Client: The target is the bacterial large ribosomal subunit protein uL13: MTTIERQTHKLDATDQILGRLATKIATLLRGRHKSSFVYHQDCGDAVIIANAKAIKVTGKKLAQKTYYRHSGYPGNLKEITLETMLEKHPDRVITLAVRNMLPKNRLRQHWMKRLTFKNDSNG

The starting minibinder is: SEEEEEYLKRKLDKMYDEAIAFDFELDEMIQYYKRKGSKRGRRIIRELEIIKRANMMYIFYLIVLIP

How does it sit?

Consultant: All structures and binding effects here come from computation, not measurement. The binder lies against the target with two helices. The first faces a basic stretch, where its Asp13, Asp23 and Asp27 form salt bridges with target Arg92, Arg99 and Arg108, respectively. The second brings Met57, Ile59, Phe60, Tyr61, Ile63 and Val64 against a largely hydrophobic patch that includes target Tyr67, Ile80, Met85 and Leu96. Each round compares a binder mutation with the reference, the best design so far.

Client: What does p.Ile66Thr do?

Consultant: It scores above the start and becomes the reference. In the loop after the second helix, isoleucine rests against target His89 and makes a backbone hydrogen bond to it. Threonine keeps both and adds a backbone bond to target Lys88, perhaps because a smaller, polar residue settles better here. Binder Lys9 also loses its like-charge approach to target Arg92.

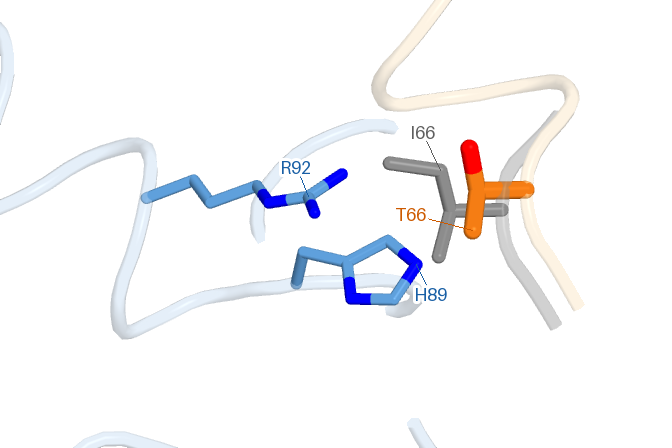
Close-up of p.Ile66Thr with target His89 and Arg92, showing the old side chain in gray, the new in orange and target residues in blue. Throughout, dashed lines are the polar contacts of just the one model drawn; only those that persist from model to model count as bonds in the text.

Client: And p.Tyr16Asp, in the first helix?

Consultant: That scores far below the reference. Tyrosine lies against target Arg92, whereas the aspartate variant has no reliable pose. An acid might seem a natural partner for arginine, but the ring's broad surface probably matters more.

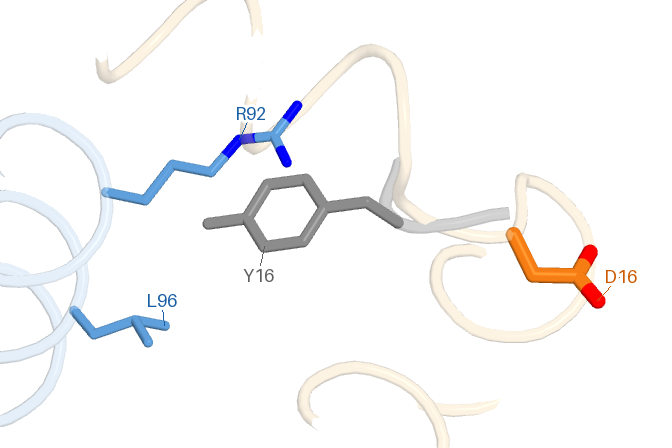
p.Tyr16Asp laid onto the earlier design's pose, with target Arg92 and Leu96.

Client: How does p.Glu28Asp fare?

Consultant: It is far inferior by the score, and its placement becomes uncertain. Glu28, in the first helix, has no consistent target contact in the reference, so contacts don't explain this. Aspartate's weaker preference for helices may contribute.

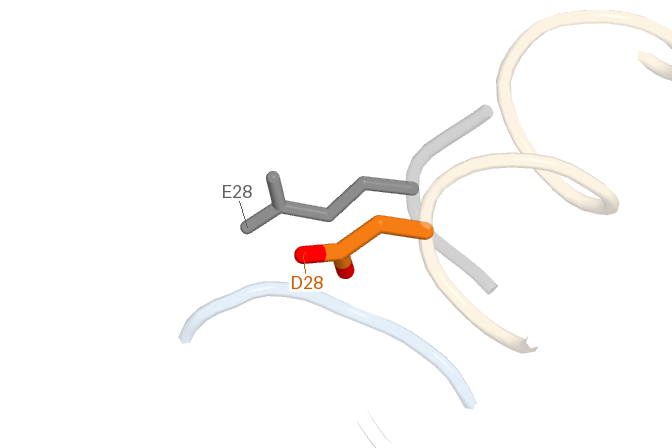
p.Glu28Asp, with no target residue close enough to be drawn.

Client: What about p.Val64Asp?

Consultant: It scores far below the reference. Valine, in the second helix, nestles against target Ile80 and Thr84; with aspartate, no dependable pose emerges. Burying a charge against that surface is likely to be costly.

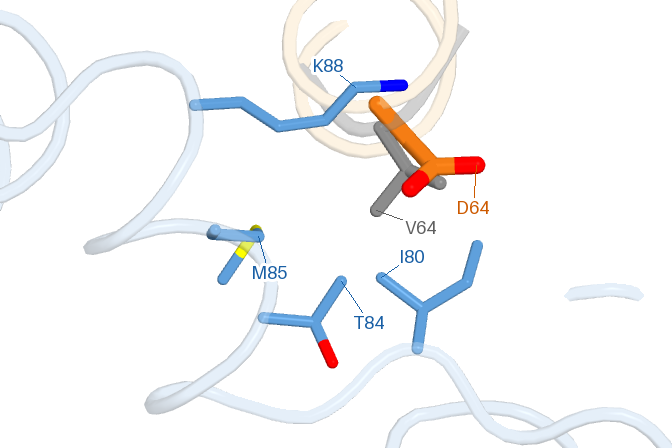
p.Val64Asp with target Ile80, Thr84, Met85 and Lys88.

Client: What comes of p.Ile20Trp?

Consultant: By the score, it is far inferior. This first-helix isoleucine only grazes target Leu96 and Arg99, and the tryptophan variant cannot be placed with confidence. Light contact need not mean there is room for a large ring.

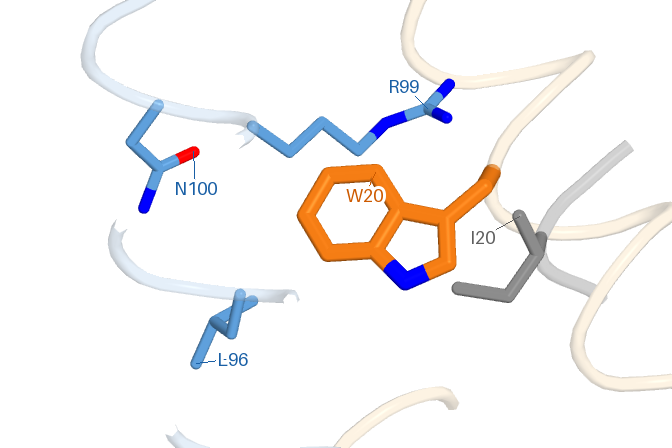
p.Ile20Trp with target Leu96, Arg99 and Asn100.

Client: And p.Gln31Ala?

Consultant: This also scores far below the reference, without a trustworthy pose. Gln31, in the first helix, merely brushes target Lys104, too little contact to account for such a drop.

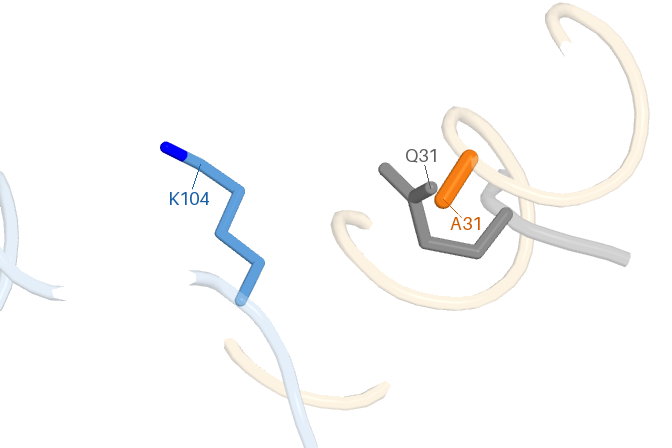
p.Gln31Ala with target Lys104.

Client: What happens with p.Asp23Met?

Consultant: It scores about level, so the reference stays. Aspartate both leans on target Arg99 and forms a salt bridge with it; methionine keeps only the packing. Meanwhile, binder Asp27 gains a bridge to Arg99, and binder Glu28 one to target Arg106, which may compensate.

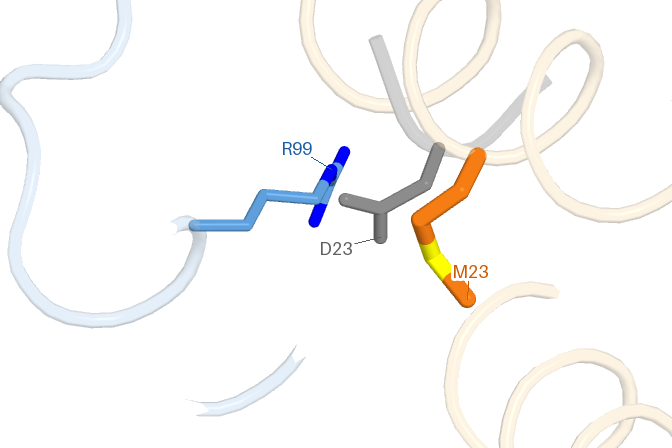
p.Asp23Met with target Arg99.

Client: How about p.Ile59Val, in the second helix?

Consultant: The score hardly moves, and isoleucine stays. It sits against target Leu96, which the shorter valine only skims, so close packing from this position seems dispensable.

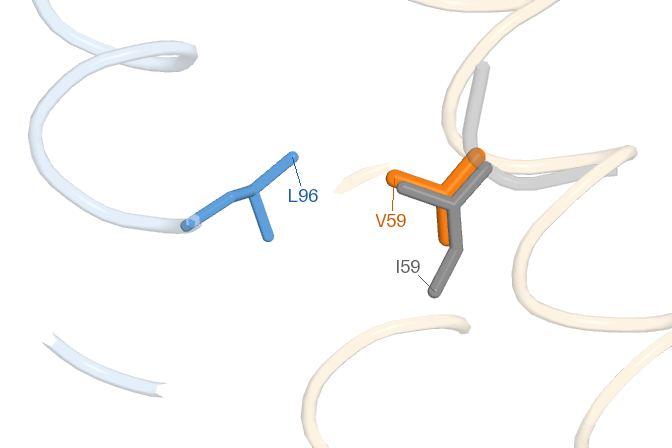
p.Ile59Val with target Leu96.

Client: What does p.Tyr16Glu give?

Consultant: A design that scores far below the reference. Tyrosine's packing on target Arg92 again gives way to an uncertain pose. Glutamate reaches farther than aspartate, yet neither replaces the ring, suggesting that charge alone is insufficient here.

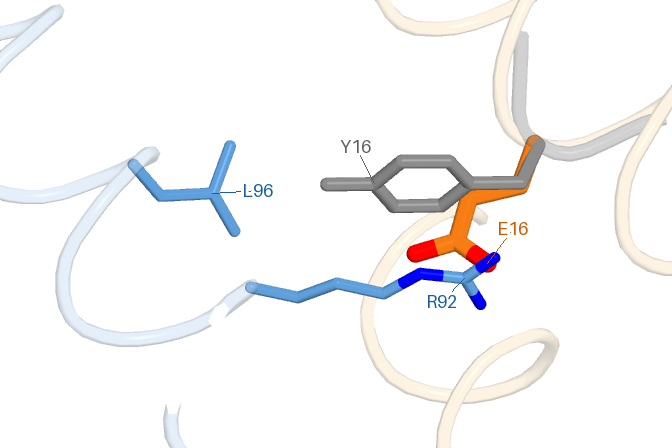
p.Tyr16Glu laid onto the earlier design's pose, with target Arg92 and Leu96.

Client: And p.Lys9Asp?

Consultant: It is far inferior by the score, with no convincing pose. Lys9, in the first helix, makes no lasting target contact in the reference, so the interface offers no explanation. A basic target evidently doesn't reward every added acid.

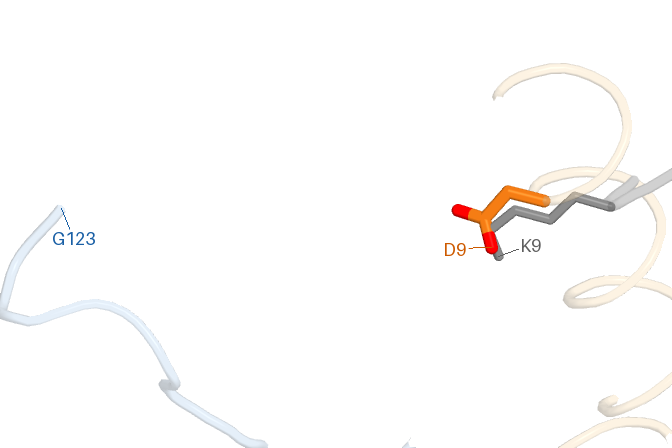
p.Lys9Asp with target Gly123.

Client: Where does p.Phe24Ala land?

Consultant: It scores far above the reference and replaces it, carrying Thr66 along. This first-helix phenylalanine presses against target Arg108 and Gln109, while alanine just grazes target Arg99 and Arg108. Binder Glu28 gains a salt bridge with target Arg106. That bridge also appears with Met23, without a net benefit, so the likelier cause is that removing the ring lets the helix sit better against this polar surface.

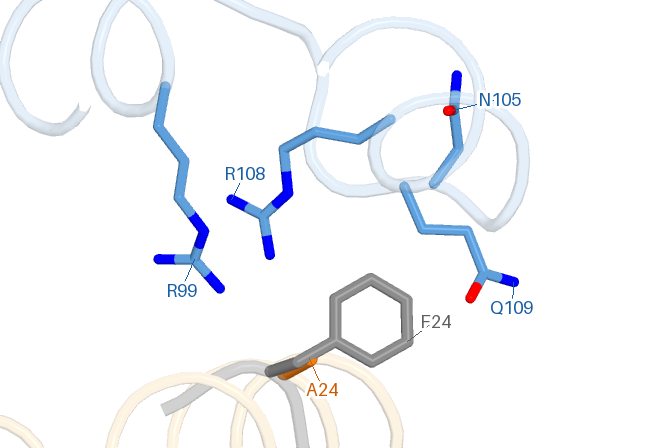
p.Phe24Ala with target Arg99, Asn105, Arg108 and Gln109.

Client: What does p.Asp13Val do?

Consultant: It scores below the new reference. Aspartate, in the first helix, forms a salt bridge with target Arg92, which valine scarcely reaches. The lost charge pairing is the probable cost.

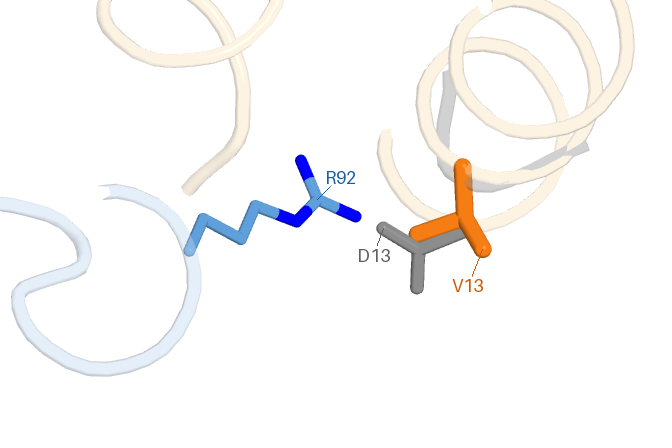
p.Asp13Val with target Arg92.

Client: And p.Thr66Glu?

Consultant: That is inferior by the score. Glutamate makes a salt bridge with target Lys88, and binder Val64 picks up target Met85. However, threonine's backbone hydrogen bonds to target Lys88 and His89 disappear, along with its packing on His89. The trade seems a poor one.

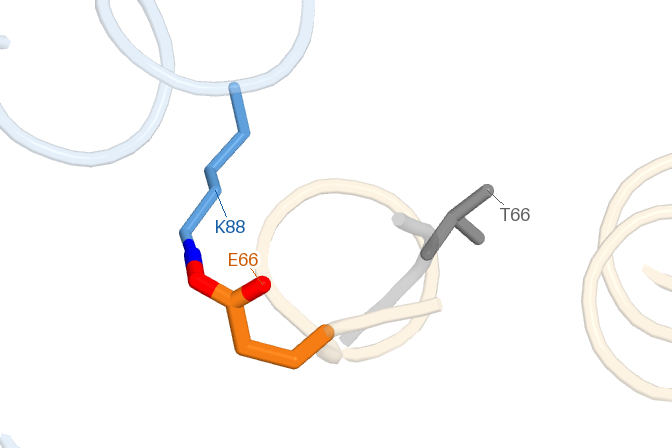
p.Thr66Glu with target Lys88, the old binder laid onto the new pose.

Client: What about p.Thr66Ala?

Consultant: It too scores below the reference. Alanine keeps the backbone bond to target Lys88 and the packing on target His89, but loses the bond to His89, while binder Phe60 and Val64 gain contact with target Ile80 and Met85, respectively. Of the residues tried here, only threonine holds both backbone bonds, which may explain its advantage.

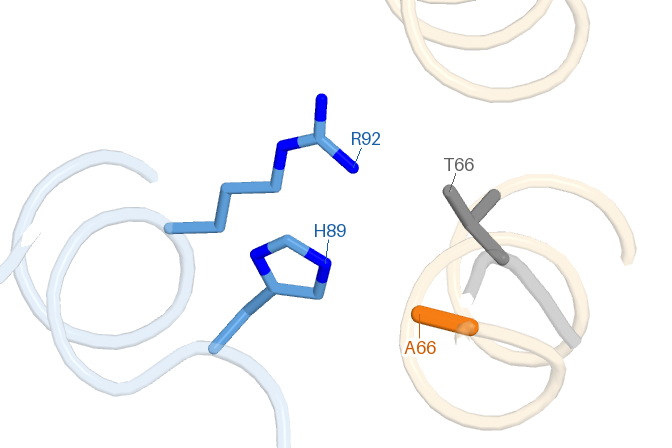
p.Thr66Ala with target His89 and Arg92.

Client: How does p.Phe60Ile compare?

Consultant: By the score, it is inferior. From the second helix, phenylalanine spans target Tyr67, Met85 and Leu96. Isoleucine touches target Ile80 instead of Leu96, and binder Glu28 loses its bridge to target Arg106. The ring probably fills this hydrophobic patch better.

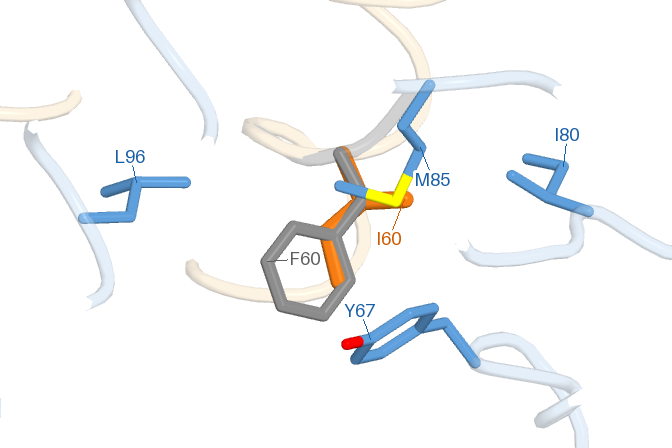
p.Phe60Ile with target Tyr67, Ile80, Met85 and Leu96.

Client: And next door, p.Tyr61Leu?

Consultant: It scores about the same, leaving the reference unchanged. Leucine rests on target Ile80 just as tyrosine does, so this contact seems not to need a ring.

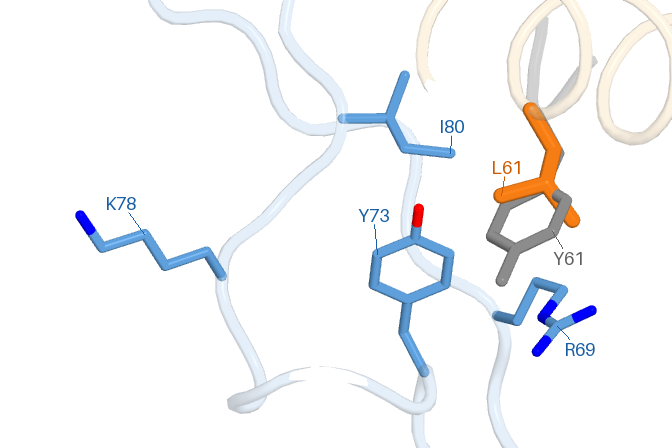
p.Tyr61Leu with target Arg69, Tyr73, Lys78 and Ile80.

Client: What of p.Tyr61Met?

Consultant: The score is again much the same, and tyrosine stays. Methionine preserves the hydrophobic contact with target Ile80. Binder Met57 loses touch with target Tyr68, at no apparent cost.

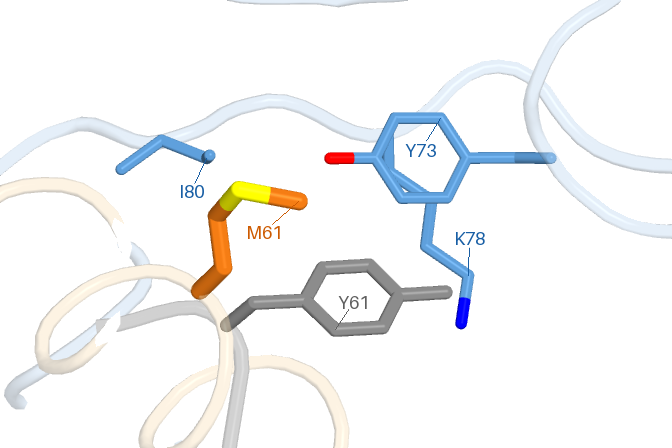
p.Tyr61Met with target Tyr73, Lys78 and Ile80.

Client: And p.Tyr61Phe?

Consultant: It scores on a par with the reference, which stands. Phenylalanine keeps target Ile80 and adds target Tyr68 and Leu77. Binder Met57 loses Tyr68, and binder Glu28 its bridge to target Arg106. These shifts may cancel, and the hydroxyl appears unnecessary.

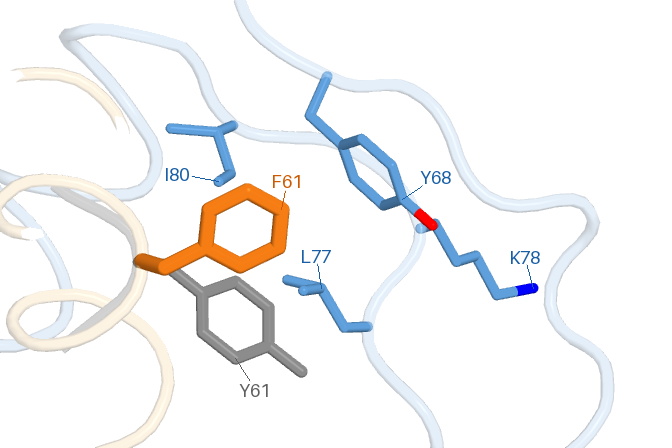
p.Tyr61Phe with target Tyr68, Leu77, Lys78 and Ile80.

Client: Which design is best overall?

Consultant: The one carrying p.Ile66Thr and p.Phe24Ala, which scores far above the start and has a confidently predicted interface.

Its sequence is: SEEEEEYLKRKLDKMYDEAIAFDAELDEMIQYYKRKGSKRGRRIIRELEIIKRANMMYIFYLIVLTP

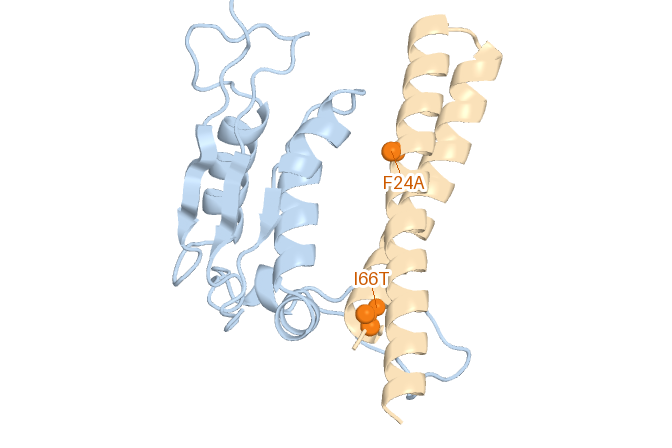
The whole final complex, with the target pale blue, the binder pale orange and side chains that differ from the start as orange spheres.

Client: So what does this target want from a binder?

Consultant: The predictions favor a hydrophobic second helix, with an aromatic ring at binder position 60 against target Tyr67, Met85 and Leu96, and a nonpolar residue at 64 against target Ile80 and Thr84. Binder Met57 and Ile63 also line this face, though neither is varied here. Position 61 accepts several large hydrophobic side chains, and 59 tolerates valine. At 66, threonine is preferred, with backbone bonds to target Lys88 and His89.

Along the first helix, they favor an acid at 13 and tyrosine at 16, both meeting target Arg92, and a small side chain at 24. Binder Asp23, Asp27 and Glu28 pair with target Arg99, Arg108 and Arg106, respectively, although the charge at 23 is replaceable.

They argue against acids in place of packing residues at 16, 64 and 66, and against bulky rings at 20 and 24. Binder Lys9, Glu28 and Gln31 are also best kept, since the substitution tried at each greatly weakens predicted binding for reasons the contacts don't reveal.